# Shaping a nanobody against a YafQ family toxin

The surface this nanobody covers joins an N-terminal strand to neighboring helices, mixing aromatic, aliphatic and charged side chains. It belongs to a type II toxin-antitoxin system YafQ family toxin from the Terrabacteria group.

Target sequence: MYLEADYAPAFRRDIKRLQKKHIDTKPLRDLIQLVLENSVESKETLRRRHMMHTLKGEWQGSYECHVANAGDWLIIWSETNELAYFQRTGSHDELFR

Starting nanobody: EVQLVESGGGLVQPGGSLTLSCAASGFKGPFSYMAWYRQAPGKKRELVAGISRSGRTDYADSVKGRFTISRDNAKNSVYLQMNSLRAEDTAVYYCAADKAFLHPLFPDTLYWGQGTLVTVSS

Co-folded model of the target and the binder:
């Protein structure tokens, strides 16, 4: 079943930073759509093409994906049965330093 | 291709009622968010009412208590019941839809209909 979406304040700030750099956000928007679709097929795509996995430590319980084929661009989110909560997006250094 | 088709606009006297409808096609699942915007001559396009996939609604202050938004997720359709219409409600009304509720971050992710004219005059 499709998930509802919510976006953390930090995620909103990350988006503004990407926009200031004039980065094409279409790959991010497409990935968010796959997360919200929440089907067996969309989850397989997230695992195979975007290297989806669970995080540990301070992000325990959240998922991470690579947004695009190339470059250092990650997205972090968590889920309930009905909601995807998007927490951060950016480079590895930006998210984990 | 996503297409949104509005209907129900027309000429109505003050105090009258109209129901606007919008049917969406070209997207398999229900849109995360659907809305009605309006644009009066010489003014910016403004949100009138929005509704999430789960039924959570939001209204412009100017229409609260007079307008009611609703949706049918199975038909990918959204409706606006407009009661107690006033001259200042005269505008072109546009249906809008967002697949992933991204328009607060990325305004250009809204899909738009062509608009339907509502004229409120004596």
């Amino acid at each position: 079943m499709y998930l509802e979406a919510d976006y953390a304040p930090a995620f909103r700030r990350d988006i503004k930073r990407l926009q200031k750099k004039h980065i094409d956000t279409k790959p991010l928007r497409d990935l968010i759509q796959l997360v919200l679709e929440n089907s067996v097929e969309s989850k397989e795509t997230l695992r195979r093409r975007h290297m989806m996995h669970t995080l540990k430590g301070e992000w325990q319980g959240s998922y991470e994906c690579h947004v695009a084929n190339a470059g250092d661009w990650l997205i972090i989110w968590s889920e309930t049965n009905e909601l995807a909560y998007f927490q951060r997006t950016g480079s590895h250094d930006e998210l984990f330093r | 291709e996503v297409q949104l088709v509005e209907s129900g606009g027309g000429l109505v006297q003050p105090g009258g009622s109209l129901t606007l409808s919008c049917a969406a096609s070209g997207f398999k699942g229900p849109f995360s968010y659907m809305a009605w915007y309006r644009q009066a001559p010489g003014k910016k396009r403004e949100l009138v009412a929005g509704i999430s996939r789960s039924g959570r609604t939001d209204y412009a202050d100017s229409v609260k208590g007079r307008f009611t938004i609703s949706r049918d997720n199975a038909k990918n359709s959204v409706y606006l019941q407009m009661n107690s219409l006033r001259a200042e409600d005269t505008a072109v009304y546009y249906c809008a839809a967002d697949k992933a509720f991204l328009h607060p971050l990325f305004p250009d992710t809204l899909y738009w209909g062509q608009g339907t004219l509502v004229t409120v005059s004596s």

Numbering runs sequentially along each chain, without an antibody scheme, and every swap is in the binder. All structures and outcomes here are computed predictions, with nothing measured in a lab.

## Trial 1

Q: What does A100L, in CDR3, do to the starting design?

A: The modelled interface improves greatly, and this becomes the current lead. Ala100 offers a backbone hydrogen bond to target Tyr7, whereas leucine rests against target Tyr2 and Gln33. The larger side chain probably covers surface that alanine cannot reach. Contacts also rearrange elsewhere, with binder Ser32 gaining a hydrogen bond to target Glu4.

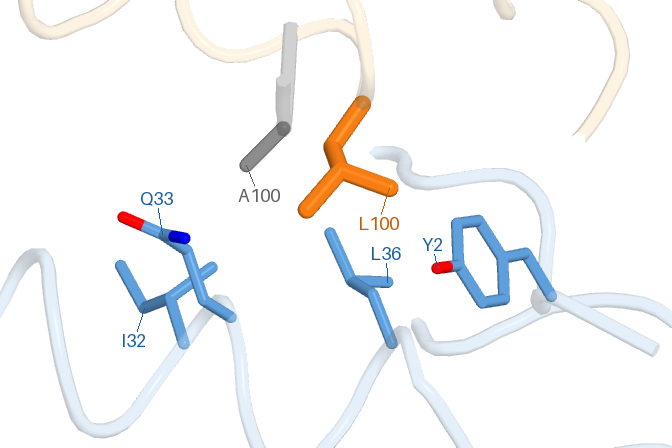
A100L, with the old side chain gray, the new one orange, and target Tyr2, Ile32, Gln33 and Leu36 blue. These views use one predicted model apiece and draw its polar contacts as dashes; some don't hold up in repeat predictions, and the text doesn't count them.

## Trial 2

Q: How does the CDR3 pair F101Y+T109S fare?

A: It ranks better, and both swaps are carried forward. Tyr101 keeps phenylalanine's packing against target Ala5 and Tyr7 and its backbone hydrogen bond to Tyr7. Ser109 only grazes target Arg29, where threonine packs. These contacts do not explain the gain, and neither swap can take sole credit.

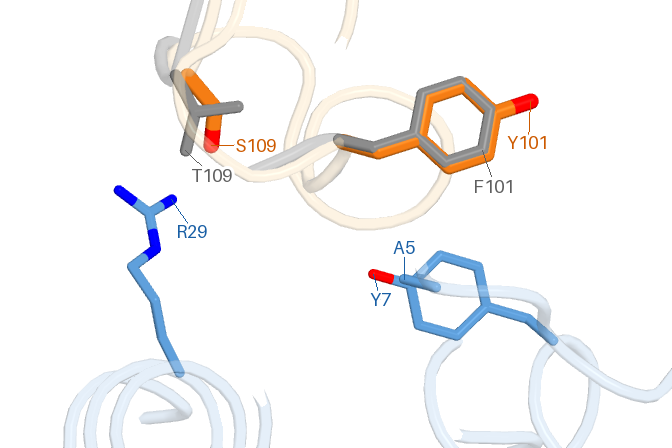
F101Y+T109S beside target Ala5, Tyr7 and Arg29.

## Trial 3

Q: What follows from S52R in CDR2?

A: The predicted effect is positive, so Arg52 joins the current lead. Serine has no lasting target contact. Arginine forms a salt bridge with target Glu4 and a hydrogen bond to the backbone of target Ala5, suggesting that length and positive charge suit this strand.

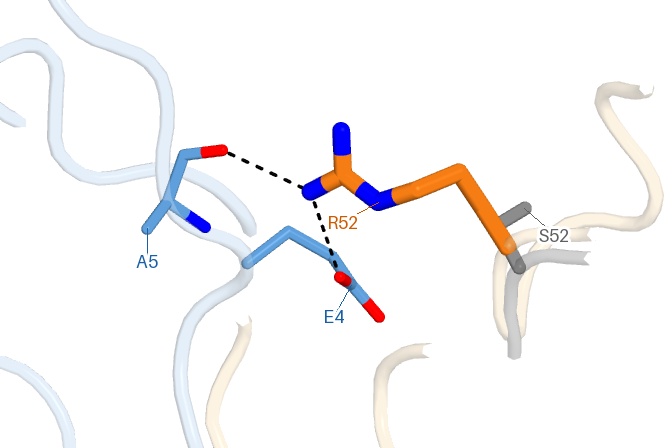
S52R with target Glu4 and Ala5.

## Trial 4

Q: How does F106D in CDR3 compare with the current lead?

A: It ranks worse and is dropped. Aspartate lies against target Arg29, as phenylalanine does, and adds a salt bridge. However, binder Asp108 loses its own salt bridge to that arginine, and binder Ser109 loses the hydrogen bond it makes there in the current lead. The new acid may simply displace existing partners while giving up a ring.

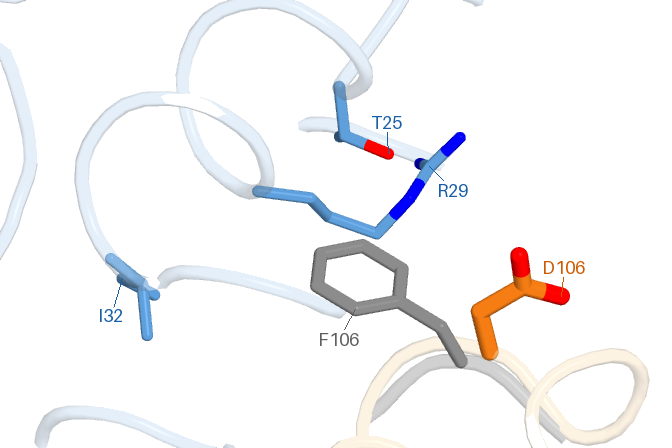
F106D near target Thr25, Arg29 and Ile32.

## Trial 5

Q: What happens with R52T in CDR2?

A: The modelled interface deteriorates, and Arg52 stays. Threonine scarcely reaches target Glu4, losing both the salt bridge and the bond to target Ala5. Binder Arg56 picks up a salt bridge to Glu4, apparently without making up the difference.

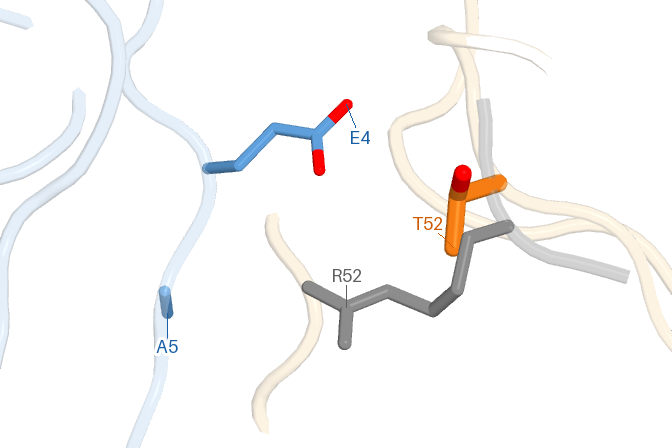
R52T beside target Glu4 and Ala5.

## Trial 6

Q: What does adding a hydroxyl through F106Y do?

A: The ranking is about the same, and Phe106 remains. Tyrosine preserves the packing against target Arg29, extends it to target Thr25, and hydrogen bonds to Thr25 and the backbones of both. The shared ring seems to matter more than these added polar contacts.

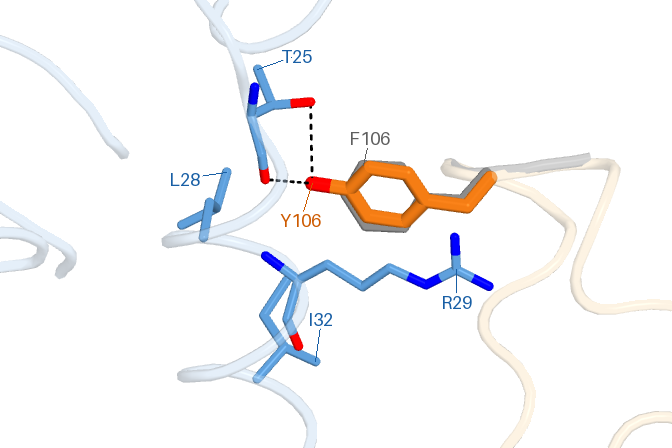
F106Y among target Thr25, Leu28, Arg29 and Ile32.

## Trial 7

Q: Where does L105F, in CDR3, rank?

A: It ranks far worse, so leucine is kept. Leu105 nestles among target Tyr7, Phe11 and Ile15. Phenylalanine retains Tyr7 but trades the other hydrophobic partners for target Arg12. Its rigid ring probably fits this patch poorly.

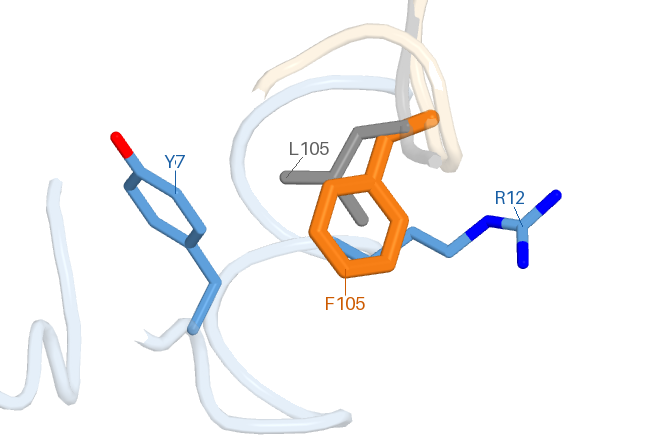
L105F with target Tyr7 and Arg12, the old binder laid onto the new pose.

## Trial 8

Q: What comes of placing a ring in CDR3 with L100Y?

A: The predicted effect is neutral, leaving Leu100 in place. Tyrosine keeps leucine's contacts with target Tyr2 and Gln33 and also reaches target Leu36 and Glu37. There appears to be room here, but little reward for filling it.

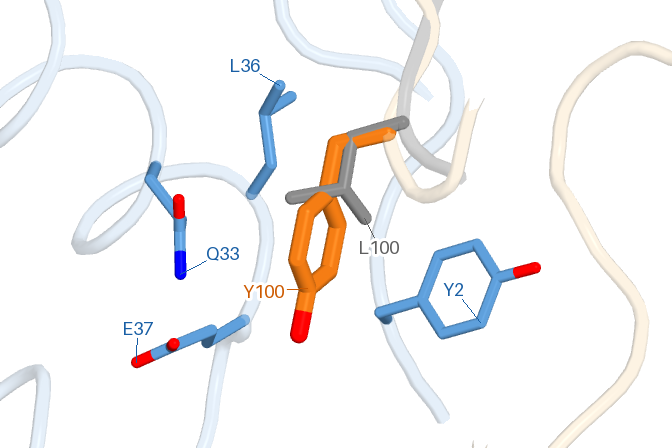
L100Y with target Tyr2, Gln33, Leu36 and Glu37.

## Trial 9

Q: And L100F, the same ring without its hydroxyl?

A: The modelled interface holds steady, and the current lead stands. Phenylalanine, like tyrosine, adds target Leu36 and Glu37 to leucine's partners, so the hydroxyl seems unimportant.

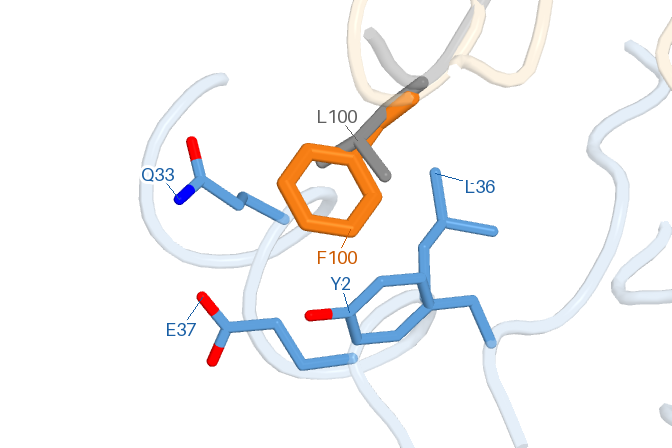
L100F beside target Tyr2, Gln33, Leu36 and Glu37.

## Trial 10

Q: How does the design respond to L102Y in CDR3?

A: The predicted effect is negative, and the swap is discarded. Leucine leans on target Gln33. Tyrosine instead packs against target Arg29 and Ile32 and hydrogen bonds to the backbones of Arg29 and Gln33. As with F106D, binder Asp108 and Ser109 lose their bonds to Arg29, which may outweigh the additions.

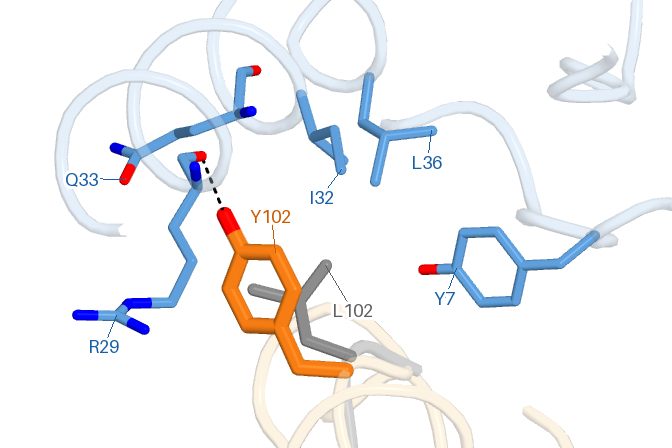
L102Y among target Tyr7, Arg29, Ile32, Gln33 and Leu36.

## Trial 11

Q: What is the effect of R53L in CDR2?

A: The design ranks worse, so Arg53 stays. Arginine lies against target Glu4 and forms a salt bridge with it. Leucine meets target Tyr2 and holds Glu4 through a backbone hydrogen bond, while the pose shifts. Losing the charge pair is a plausible cause.

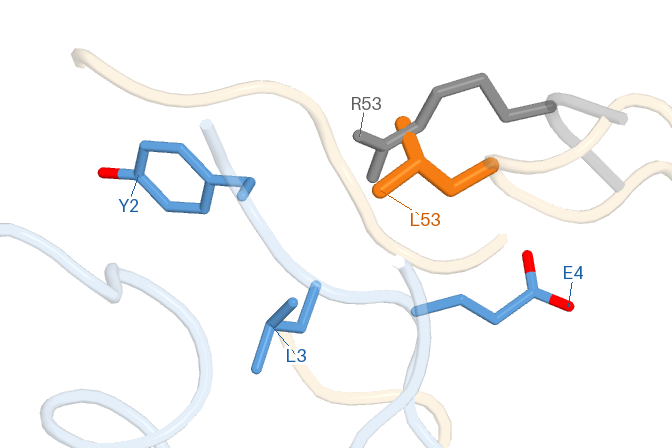
R53L with target Tyr2, Leu3 and Glu4.

## Trial 12

Q: What does a positive charge in CDR3, through L105K, bring?

A: The modelled interface deteriorates sharply, and leucine remains. Lysine makes no stable target contact, abandoning target Tyr7, Phe11 and Ile15, and the binder moves. Burying a charge on this hydrophobic patch is probably too costly.

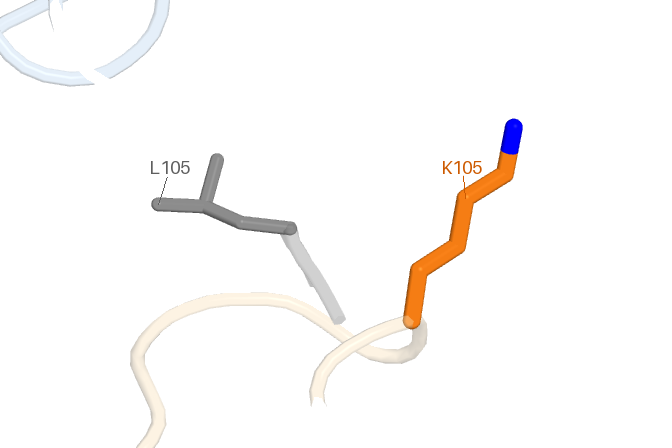
L105K, the old binder laid onto the new pose, with no target residue close enough to draw.

## Trial 13

Q: How does a flexible side chain do in L100M?

A: It ranks about level with the current lead and is not adopted. Methionine retains target Tyr2 and Gln33 and adds target Leu36 and Glu37, as the rings do. Leucine apparently already supplies the useful bulk.

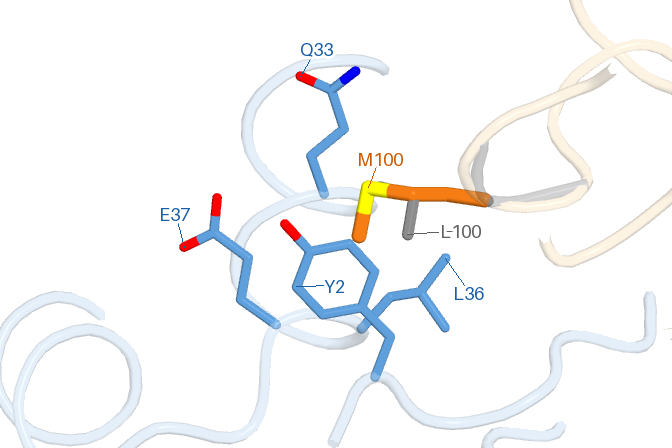
L100M near target Tyr2, Gln33, Leu36 and Glu37.

## Trial 14

Q: What happens when CDR3 neighbors change together in L105W+F106Y?

A: The pair ranks worse, and neither swap is kept. In a shifted pose, Trp105 touches target Tyr7 and Arg12 but misses Phe11 and Ile15. Tyr106 leaves target Arg29 for Ile15 and Gln19, bonding to the backbones of target Arg12 and Lys16. Since F106Y alone is neutral, tryptophan is the likelier cause, though it is not tested separately.

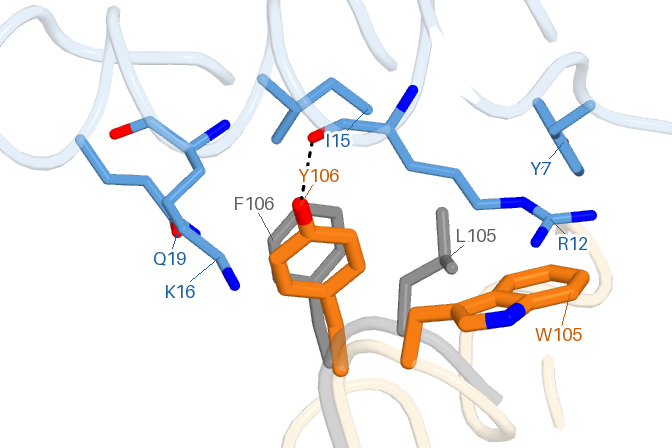
L105W+F106Y with target Tyr7, Arg12, Ile15, Lys16 and Gln19, the old binder laid onto the new pose.

## Trial 15

Q: How does R52E+S109D, putting acids in CDR2 and CDR3, turn out?

A: The predicted effect is strongly negative, and both swaps are dropped. Asp109 replaces serine's hydrogen bond to target Arg29 with a salt bridge. Glu52 puts a like charge beside target Glu4, where arginine forms a bridge. The pose shifts, and binder Arg53 loses its bridge too. Repulsion is a likely contributor, but the swaps' effects cannot be separated.

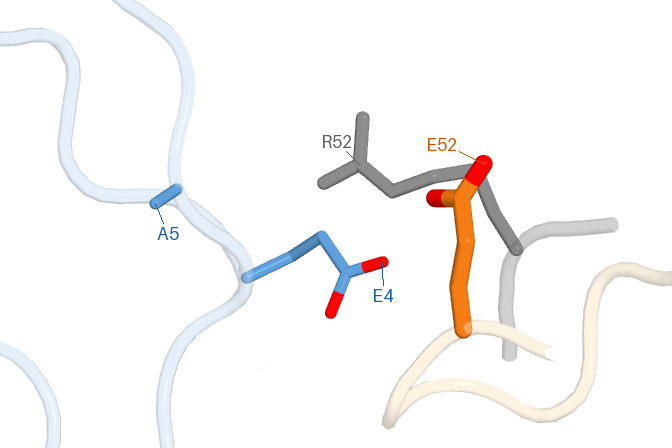
R52E beside target Glu4 and Ala5.

## Trial 16

Q: What does moving a side-chain branch with L105I do?

A: The modelled interface is essentially unchanged, so Leu105 stays. Isoleucine touches the same target residues, Tyr7, Phe11 and Ile15, suggesting that this patch accepts either aliphatic shape at this size.

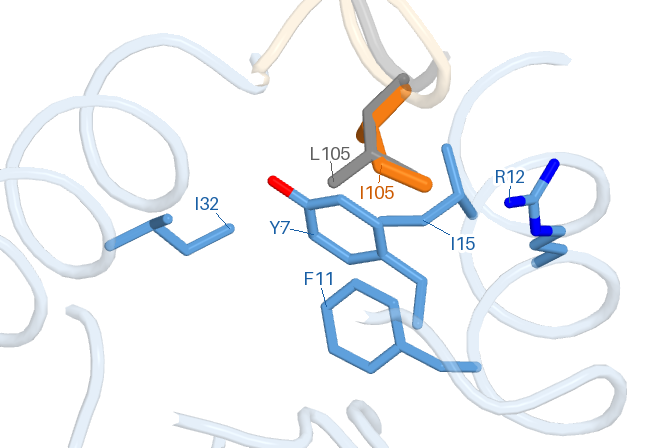
L105I among target Tyr7, Phe11, Arg12, Ile15 and Ile32.

## Trial 17

Q: How does a small polar residue fare in F106S?

A: It ranks far worse and is set aside. Phenylalanine's packing against target Arg29 disappears, and serine hydrogen bonds to target Gln19 as the binder shifts. Binder Ser32 and Arg53 also lose their bonds to target Glu4, so the ring may help steady the wider interface.

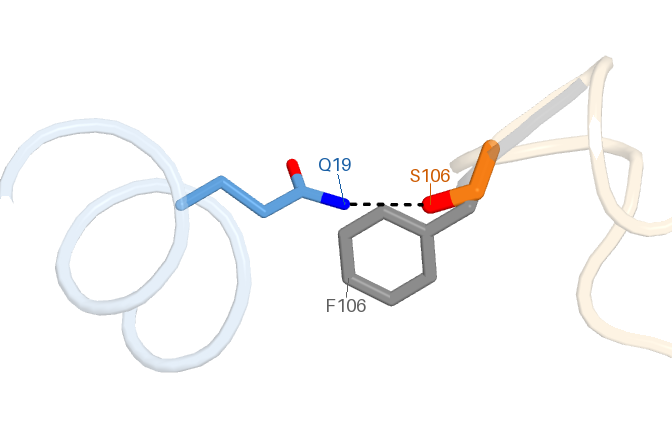
F106S with target Gln19, the old binder laid onto the new pose.

## The resulting design

The best design carries A100L+F101Y+T109S+S52R. It ranks far better than the start, and its interface is predicted with confidence.

Final sequence: EVQLVESGGGLVQPGGSLTLSCAASGFKGPFSYMAWYRQAPGKKRELVAGIRRSGRTDYADSVKGRFTISRDNAKNSVYLQMNSLRAEDTAVYYCAADKLYLHPLFPDSLYWGQGTLVTVSS

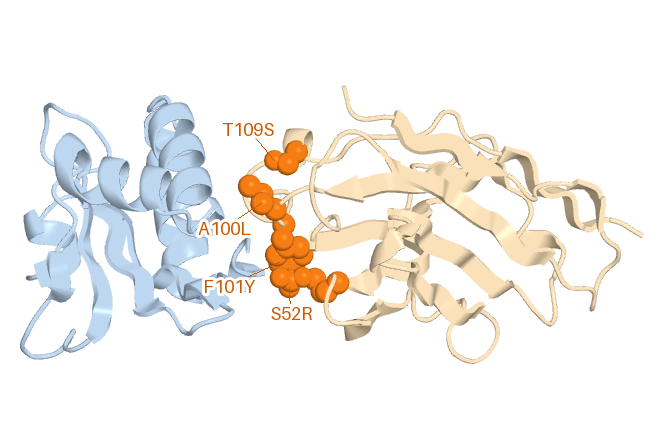
The whole final complex, with the target pale blue, the binder pale orange and side chains that differ from the start as orange spheres.

## What this target wants

In CDR3, the predictions favor leucine or isoleucine at binder position 105, against target Tyr7, Phe11 and Ile15. Binder position 100, by target Tyr2 and Gln33, is more permissive: leucine far outranks alanine, and methionine, phenylalanine and tyrosine match it. Binder Tyr101 also holds target Ala5 and Tyr7, though its separate contribution is unknown.

Around target Arg29, the favored binder arrangement is phenylalanine or tyrosine at 106 and leucine at 102, with Asp108 and Ser109 free to bond to the arginine. In CDR2, the predictions favor arginines at 52 and 53, facing target Glu4.

They argue against rings or lysine at binder position 105, serine or aspartate at 106, tyrosine at 102, and removing either of those CDR2 charges. An added salt bridge or hydrogen bond is worth judging by which existing contacts it displaces.